# Mutating a nanobody against a cytokinin riboside 5'-monophosphate phosphoribohydrolase

The target was this enzyme from a Rhodothermales bacterium: MKEVAVYCASASDLAESYRQEARDLGVGLAASGLALVYGGGNVGLMGEIARSVHERGGYVAGYIPERLMAIEGRAYDVADELIVTQTMQERKRSIFGRADAFVVLAGGLGTLEEFLEVATLRKLGYHDKPIILINTGGFYNRLLDFFAHTETEGFSPSLEGLYAVVPDAARAVELLQSALFQADSPVSP

The starting binder was a nanobody: QVQLVESGGGLVRTGGSLRLSCAASGSFSSILIAKWYRQAPGLQREWIATIGITGFATYASSVEGRFTGSRENEETVYLYLNNLEPEDTAVYYCEVKLYDLWGSYWGQGTQVTVSS

Folding the sequences together gives this model.
């Protein structure tokens, strides 16, 4: 079974469009026979996607730091696997090592840290796993413009081939199926 | 299958103007980022413009004030070349990053020749 890491926000007061995108991604993962690997959380988009996968009979593996496990309602404790980690760094390492691909939903600093880590590692040749950024309602437009700016100013080589950008979860699932179940990808090294 | 075609090049006199076009076709949602480059004979390729998603555009100092990039629609961007000089003679290329697809795509280039 192929496993997909999903990085996303844990904030609980997000607009419906972000929450619906997380649910749509969960439905698509389960329908495609793809396991969810994620931060093990029960709140925000993390909870939305985990429940959506389970509602469709999919597999959920969570990695949650011990400190968060102890806090009221934070853990998705009905996950098929719930692994408690000692540190946030162990959590990130475990998710990265296990996943066959990465999908990034809308999020804040933690989500961006995770995305930049896997993108940087791919740039440096440590892995060749697919990375897909879901640009819900243009959420990431300014970030993408800033990446182009860093290339223009000479701080970054071309970032082309490191990740794909899609408008929604449905398109993300199509790319995952192509990348994980087919021999060819336009950006495969 | 995606194709990217530059057009609008040609021969123009010093002080003249041209509009270059970069058009993508195929299965994708839209152009995300477009960049323009040029390469004169015997020189390395030079970045000249970036057209971002939010209307953000930047230019190399060699063309700033004379060249203007714009997004026409989901699949087409332009580069307006004004007050052309003989030193602007080059093959002009665009590179685009597209929604729904990996990597970026390059066109074949369009020749711009500026005569005295």
């Amino acid at each position: 079974m192929k496993e997909v890491a999903v990085y996303c926000a844990s904030a609980s007061d997000l607009a419906e469009s972000y929450r619906q995108e997380a649910r749509d991604l969960g439905v698509g993962l389960a329908a495609s026979g793809l396991a969810l690997v994620y931060g093990g959380g029960n709140v925000g988009l993390m909870g939305e996607i985990a429940r959506s996968v389970h509602e469709r009979g999919g597999y959920v593996a969570g990695y949650i730091p011990e400190r968060l496990m102890a806090i009221e309602g934070r853990a998705y404790d009905v996950a098929d696997e719930l692994i408690v980690t000692q540190t946030m760094q162990e959590r990130k390492r475990s998710i990265f090592g296990r996943a066959d691909a990465f999908v990034v939903l809308a999020g804040g600093l933690g989500t961006l840290e995770e995305f930049l880590e896997v993108a940087t590692l791919r740039k440096l040749g440590y892995h060749d796993k697919p990375i897909i950024l879901i640009n819900t309602g243009g959420f990431y437009n300014r970030l993408l413009d800033f990446f182009a700016h860093t290339e223009t100013e000479g701080f970054s080589p071309s970032l082309e081939g490191l990740y794909a950008v899609v408008p929604d979860a449905a398109r993300a699932v199509e790319l995952l199926q192509s990348a994980l179940f087919q021999a060819d990808s336009p950006v495969s090294p | 299958q995606v194709q990217l075609v530059e057009s609008g090049g040609g021969l123009v006199r010093t002080g003249g103007s041209l509009r270059l076009s970069c058009a993508a076709s195929g299965s994708f949602s839209s152009i995300l980022i477009a960049k323009w480059y040029r390469q004169a004979p015997g020189l390395q390729r030079e970045w000249i413009a970036t057209i971002g998603i939010t209307g953000f555009a930047t230019y190399a100092s060699s063309v700033e004030g004379r060249f203007t990039g714009s997004r026409e629609n989901e699949e087409t961007v332009y580069l307006y070349l004004n007050n052309l000089e003989p030193e602007d003679t080059a093959v002009y290329y665009c590179e685009v990053k597209l929604y729904d697809l990996w990597g970026s795509y390059w066109g074949q280039g369009t020749q711009v020749t500026v005569s005295s």

Numbering runs sequentially along each chain rather than following an antibody scheme. Below, residues numbered 130 or higher are the target's, and all others are the binder's. All structures and outcomes are model predictions, untested by experiment.

The site combined a helix face with a neighboring strand. CDR2 lay along the helix, with Ile53 against Asn141 and Leu144, and Thr54 hydrogen bonded to Asp145. Nearby, Lys35 formed a salt bridge with Glu151. CDR3 followed the strand around Val165 and set Trp102 among hydrophobic side chains, including Ile132 and Leu175.

Each mutant was compared with the parent sequence, meaning the best design so far.

## Asp100 to Ile

Mutating Asp100 to Ile in CDR3 was predicted to be very damaging. The backbone hydrogen bond to Val165 survived, but the salt bridge with Arg171 disappeared, as did Lys97's hydrogen bond to the Tyr163 backbone. Isoleucine branches close to the main chain and may have unsettled the loop, so the lost charge need not have been the cause.

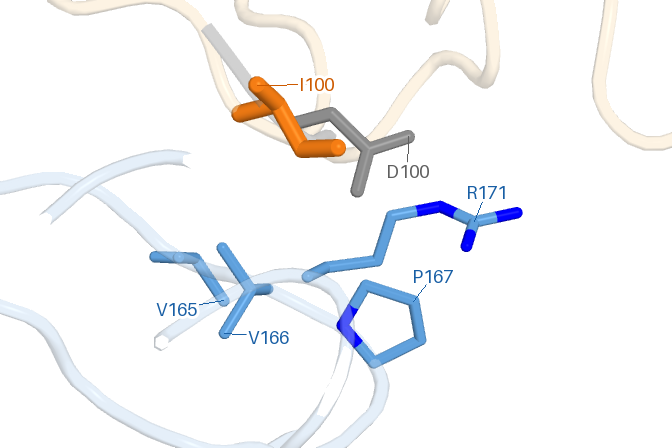
Asp100 to Ile, with the old side chain in gray, the new one in orange, and target residues Val165, Val166, Pro167 and Arg171 in blue. In every panel, a dashed line is a polar contact in that particular model; the text follows the consensus of the predictions, so the two can differ.

## Ser29 to Val and Leu32 to Phe

With Ser29 to Val and Leu32 to Phe, both in CDR1, the mutant scored far below the parent. Ser29 had grazed Pro167 and Leu32 had rested against Val165, but the mutant could not be placed reliably on the target. Crowding by phenylalanine is plausible, though neither mutation was isolated.

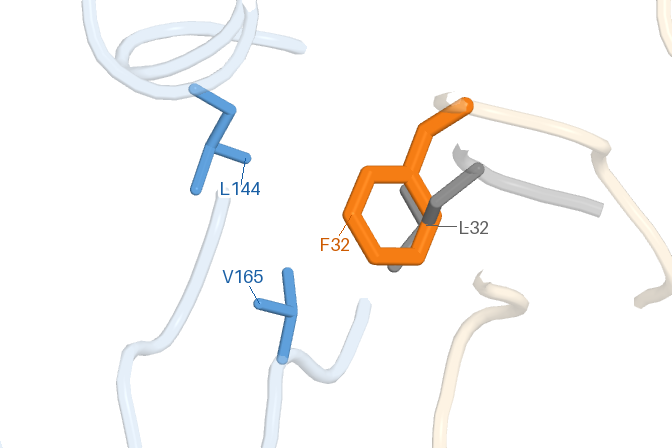
Leu32 to Phe, with target residues Leu144 and Val165.

## Phe56 to Leu and Glu95 to Ser

Phe56 to Leu in CDR2 and Glu95 to Ser in CDR3 were together predicted to be harmless, without a gain. The old side chains had only brushed Asp145 and Ser158, respectively, and neither replacement held a lasting contact. Apparently little had depended on them, and the parent was retained.

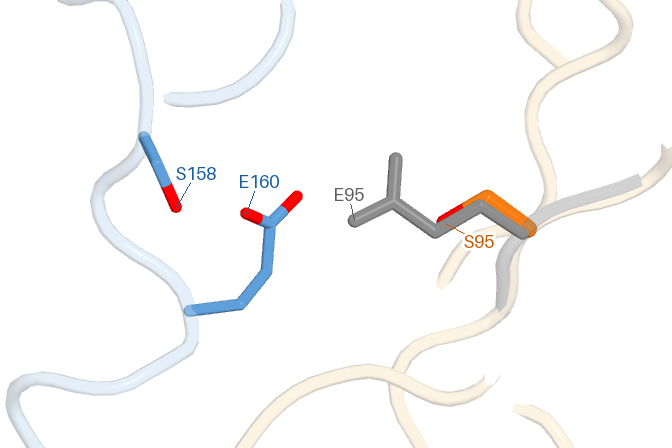
Glu95 to Ser, with target residues Ser158 and Glu160.

## Tyr105 to Thr

Tyr105 to Thr in CDR3 was predicted to be helpful, and it entered the parent sequence. Neither residue touched the target consistently, so the effect was probably indirect. Trp102 gained a backbone hydrogen bond with Gly161 while leaving Ile131 and Tyr163, and Lys97 lost contact with Glu160, suggesting that the loop had resettled.

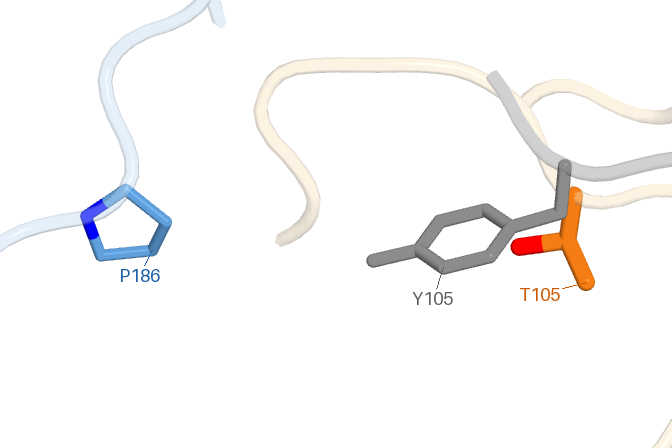
Tyr105 to Thr, with target residue Pro186.

## Thr58 to Asp and Lys97 to Arg

Predicted affinity increased with Thr58 to Asp in CDR2 and Lys97 to Arg in CDR3, and both were carried forward. Where threonine had skimmed Thr152, aspartate hydrogen bonded to it and to His149. Arginine, with its extra hydrogen bond donors, kept lysine's bond to the Tyr163 backbone, added another to that residue and reached Glu160. Lys35 also gained a salt bridge with Glu160, while Thr50 lost its bond to Thr152. Either mutation, or both, could have supplied the benefit.

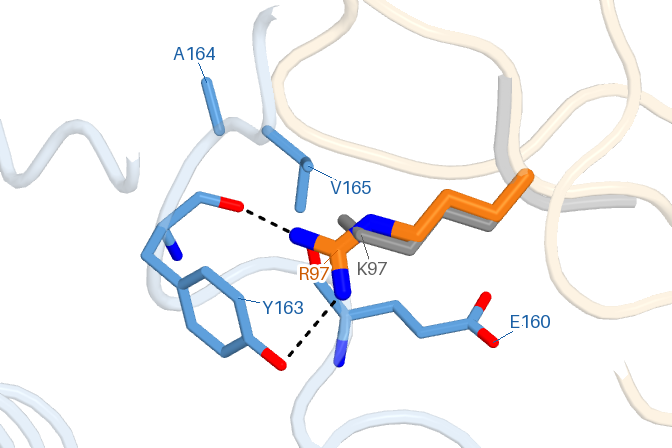
Lys97 to Arg, with target residues Glu160, Tyr163, Ala164 and Val165.

## Thr50 to Leu and Ile53 to Asn

The CDR2 pair Thr50 to Leu and Ile53 to Asn was predicted to destabilize the complex severely. Leucine pressed against Ala148 and Thr152, which threonine had hardly reached, and asparagine traded the Leu144 contact for another hydrogen bond to Asp145. Asp58 lost Thr152 and ended up near the like-charged Glu153. Leucine may have displaced it, or position 53 may have needed a nonpolar side chain.

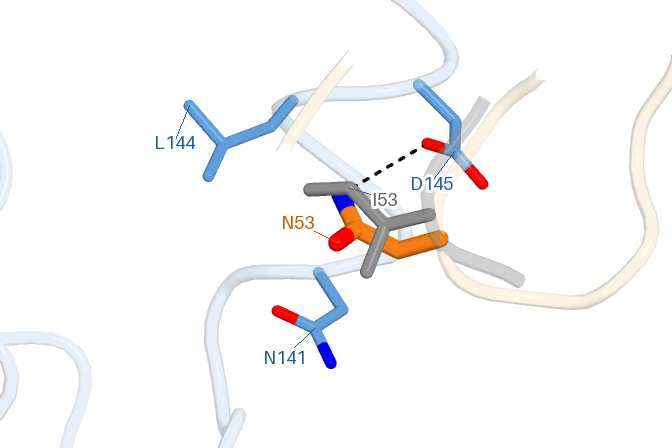
Ile53 to Asn, with target residues Asn141, Leu144 and Asp145.

## Leu32 to Pro and Gly103 to Ser

Leu32 to Pro in CDR1 with Gly103 to Ser in CDR3 was predicted to be very harmful. Proline gave up leucine's contact with Val165, while serine, like glycine, stayed at the fringe of Glu160. Arg97 gained a salt bridge with Glu151 but lost the Tyr163 backbone. Both mutations restrict backbone freedom, so either could have distorted its loop.

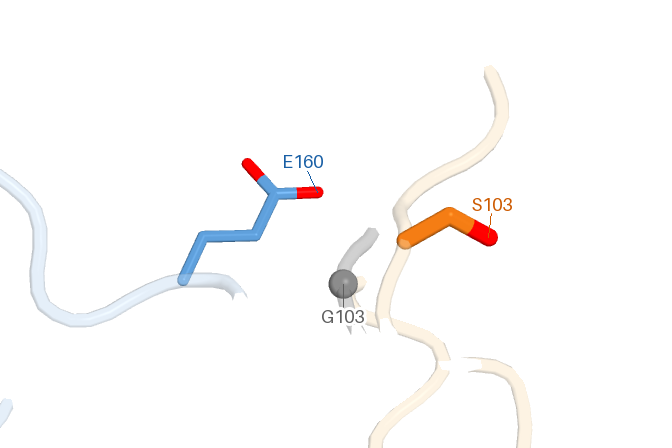
Gly103 to Ser, with target residue Glu160.

## Ile53 to Ser and Tyr99 to Leu

Predicted affinity decreased sharply with Ile53 to Ser and Tyr99 to Leu. Serine added a hydrogen bond to Asp145 but abandoned Asn141 and Leu144. In CDR3, leucine still covered Val165, Val166 and Pro167 but lacked the hydroxyl to bond with Asn135. Both losses were plausible causes.

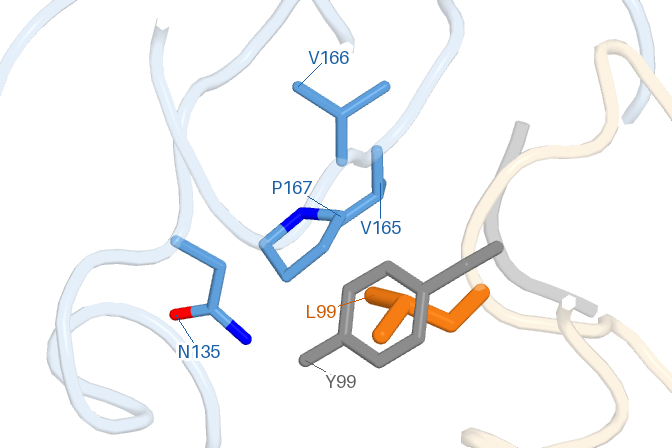
Tyr99 to Leu, with target residues Asn135, Val165, Val166 and Pro167.

## Ile53 to Val

Ile53 to Val was predicted to be tolerated, scoring level with the parent, which stayed in place. The shorter side chain no longer reached Leu144 but kept Asn141 and the backbone hydrogen bond to Asp145, and Thr54 settled against Asp145. Losing Leu144 alone therefore seemed insufficient to explain the asparagine and serine mutants.

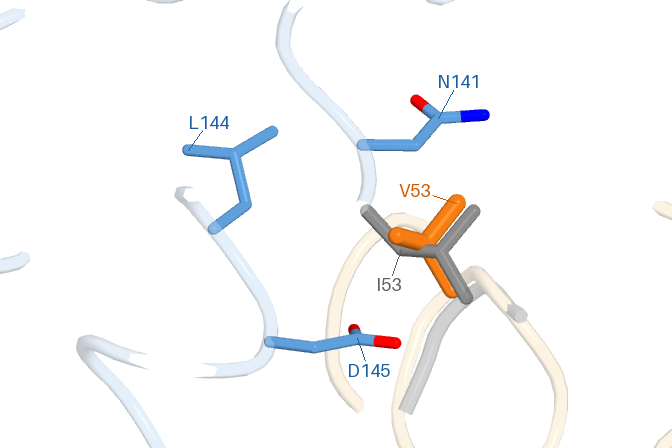
Ile53 to Val, with target residues Asn141, Leu144 and Asp145.

## Gly52 to Ser

Gly52 to Ser in CDR2 scored far below the parent. Serine leaned on Asp145, which glycine had scarcely met, but Phe56 lost Asp145 and His149, and Asp58 lost its bond to His149. Even this small side chain probably pushed the loop away from the helix.

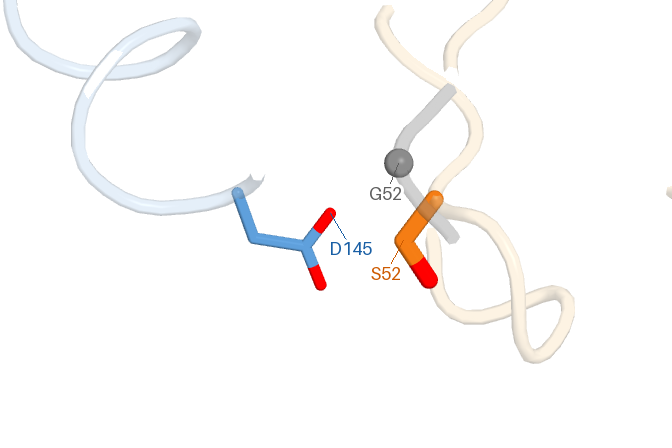
Gly52 to Ser, with target residue Asp145.

## Tyr99 to Leu and Asp100 to Pro

Tyr99 to Leu with Asp100 to Pro was predicted to be highly damaging. Leucine lost Asn135 and Pro167. Position 100 lost Arg171 and its backbone hydrogen bond with Val165, and Arg97 came away from Tyr163. Proline has no amide hydrogen to donate and may have disrupted pairing with the strand, although its effect could not be separated from leucine's.

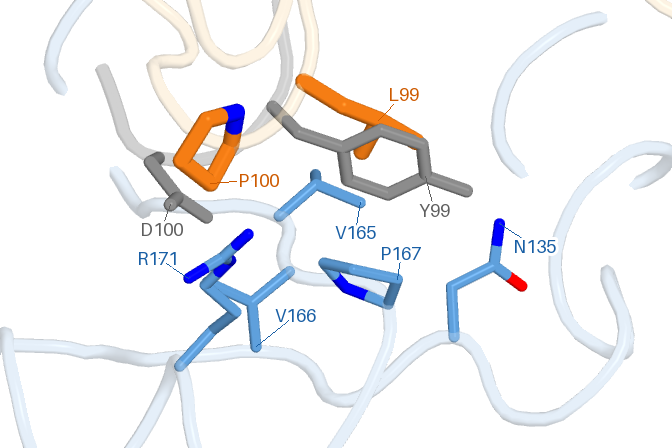
Tyr99 to Leu and Asp100 to Pro, with target residues Asn135, Val165, Val166, Pro167 and Arg171.

## Asp100 to Ala and Trp102 to Phe

Asp100 to Ala with Trp102 to Phe left predicted affinity essentially unchanged, and the pair was not kept. Alanine lost Arg171 but preserved the backbone bond with Val165. The smaller ring at 102 gave up Pro130 and Ile132, retained Ala164 and Leu175, and met Tyr163. The Arg171 salt bridge thus appeared dispensable in this background.

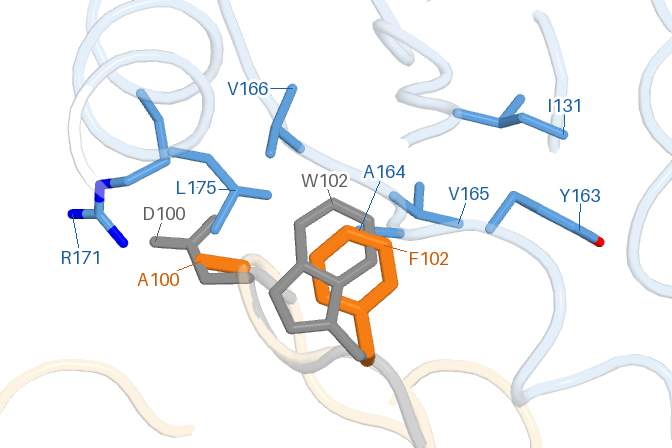
Asp100 to Ala and Trp102 to Phe, with target residues Tyr163, Ala164, Val165, Arg171 and Leu175.

## Asp100 to Tyr

Asp100 to Tyr was predicted to be harmless but no better, so the parent stood. In place of the salt bridge, tyrosine lay across Arg171, Glu174 and Leu175 and hydrogen bonded to Glu174. The Val165 backbone bond persisted, while Trp102 lost Ile132. Since this large ring fitted, size alone was unlikely to explain the earlier isoleucine result.

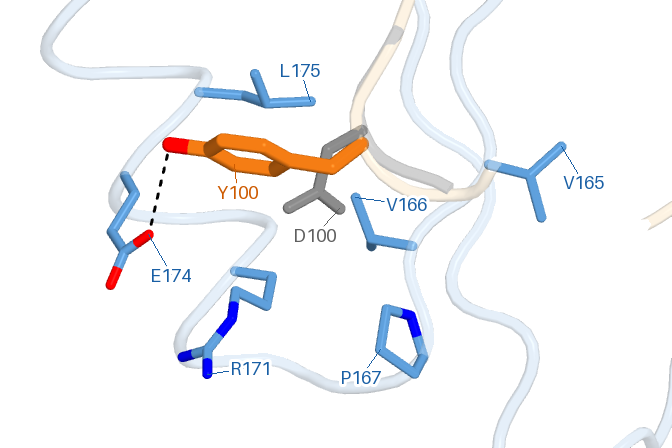
Asp100 to Tyr, with target residues Val165, Arg171, Glu174 and Leu175.

## Ile53 to Thr and Arg97 to Phe

The mutant carrying Ile53 to Thr and Arg97 to Phe scored far below the parent. No dependable binding arrangement emerged, so there were no new contacts to inspect. Phenylalanine cannot reproduce arginine's side-chain hydrogen bonding to Tyr163, and threonine put a hydroxyl where isoleucine had met Asn141 and Leu144. Either might have been responsible.

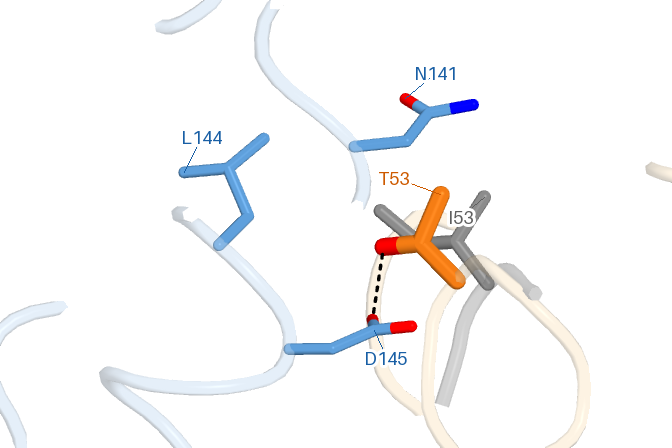
Ile53 to Thr, with target residues Asn141, Leu144 and Asp145.

## Ile33 to Phe and Leu101 to Tyr

Ile33 to Phe in CDR1 with Leu101 to Tyr in CDR3 was predicted to be harmful. Phenylalanine sat against Ala148 as isoleucine had, and tyrosine reached Val187, whereas leucine had brushed Tyr163 and Ala164. Lys35 lost its salt bridge with Glu160, but the contacts offered no firm explanation.

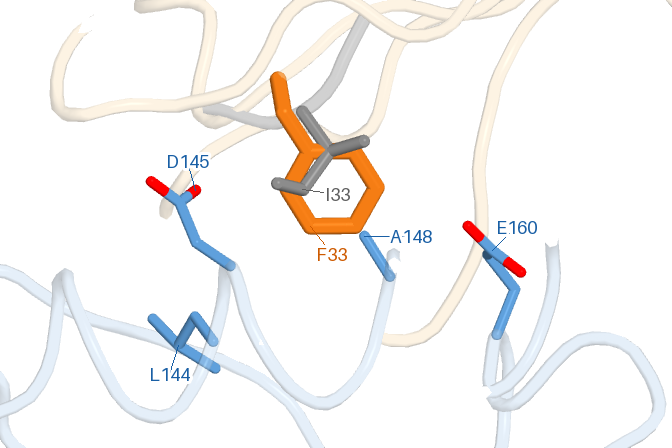
Ile33 to Phe, with target residues Leu144, Asp145, Ala148 and Glu160.

## Ser30 to Arg and Asp100 to Gly

Ser30 to Arg in CDR1 with Asp100 to Gly was predicted to be advantageous, and both joined the parent sequence. Arginine only grazed Pro167, while serine had made no stable contact. Glycine kept the Val165 backbone bond, and both it and Phe28 left Arg171. The contacts did not account for the gain, which could not be assigned to either mutation.

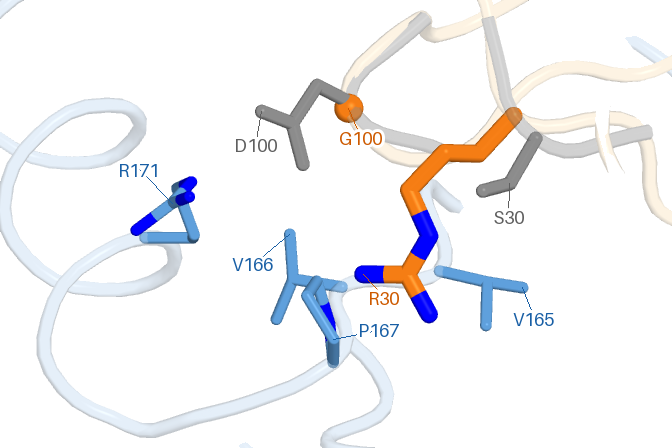
Ser30 to Arg and Asp100 to Gly, with target residues Val165, Val166, Pro167 and Arg171.

## Thr54 to Arg and Asp58 to Leu

Predicted affinity decreased steeply with Thr54 to Arg and Asp58 to Leu in CDR2. Arginine lost threonine's side-chain hydrogen bond to Asp145 and brought a positive charge close to Arg142. Leucine still touched His149 and Thr152 but could not hydrogen bond to them. Charge repulsion and lost polar contacts may both have contributed.

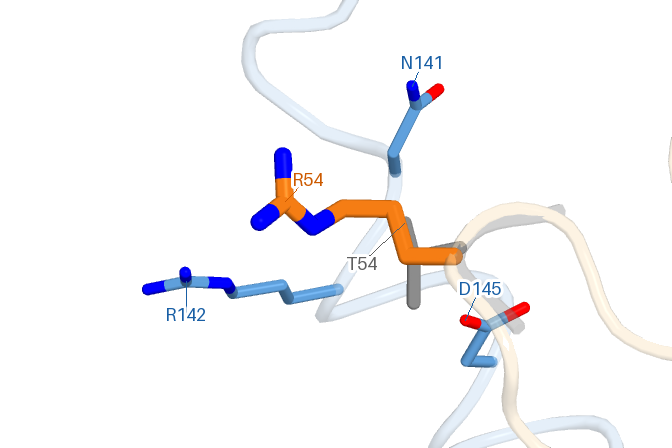
Thr54 to Arg, with target residues Asn141, Arg142 and Asp145.

## Ile53 to Val in the updated parent

Ile53 to Val was again predicted to be tolerated, without displacing the parent. As before, valine lost Leu144 but kept Asn141 and the backbone bond to Asp145, suggesting that a slightly smaller nonpolar side chain was sufficient.

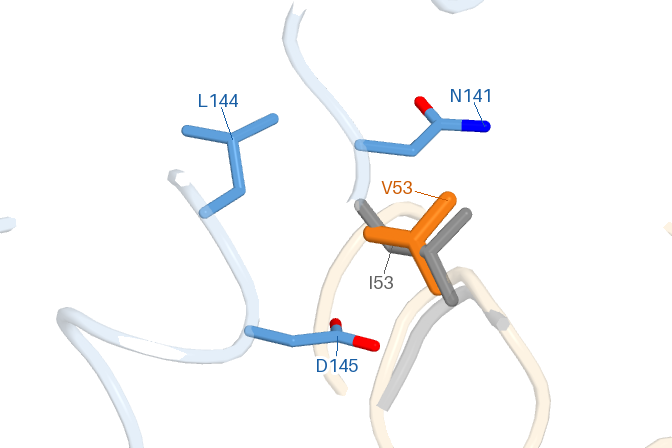
Ile53 to Val, with target residues Asn141, Leu144 and Asp145.

## The final design

The best design combined Ser30 to Arg, Thr58 to Asp, Lys97 to Arg, Asp100 to Gly and Tyr105 to Thr. It scored far above the starting nanobody, and its interface was predicted with confidence.

Its sequence was: QVQLVESGGGLVRTGGSLRLSCAASGSFSRILIAKWYRQAPGLQREWIATIGITGFADYASSVEGRFTGSRENEETVYLYLNNLEPEDTAVYYCEVRLYGLWGSTWGQGTQVTVSS

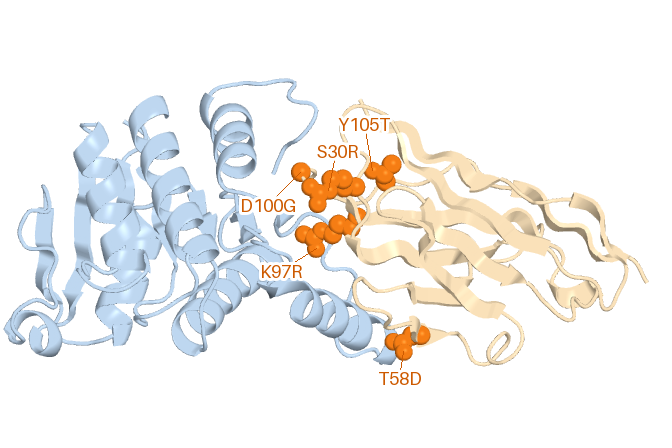
The final complex, with the target in pale blue, the binder in pale orange, and side chains that differ from the start as orange spheres.

## What this target wants from a binder

Along the helix, the predictions favored glycine at binder position 52, a nonpolar isoleucine or valine at 53, and hydrogen bonding side chains at 54 and 58: threonine for Asp145, and aspartate for His149 and Thr152. Lys35 supplied a positive charge for Glu151.

Along the strand, they favored arginine at 97 bonding to Tyr163, tyrosine at 99 reaching Asn135, leucine at 32 against Val165, and an aromatic ring at 102 beside Ala164 and Leu175. Position 100 seemed to need its backbone bond with Val165 more than a charge, and it accommodated glycine, alanine and tyrosine. Away from direct contact, threonine was preferred to tyrosine at 105.

The clearest mutations to avoid were serine at 52 and isoleucine at 100, each predicted to be very damaging alone. Evidence from paired mutations, and therefore less certain, also argued against polar residues at 53, proline or phenylalanine at 32, phenylalanine at 97, leucine at 58 or 99, proline at 100, and a positive charge facing the target's Arg142.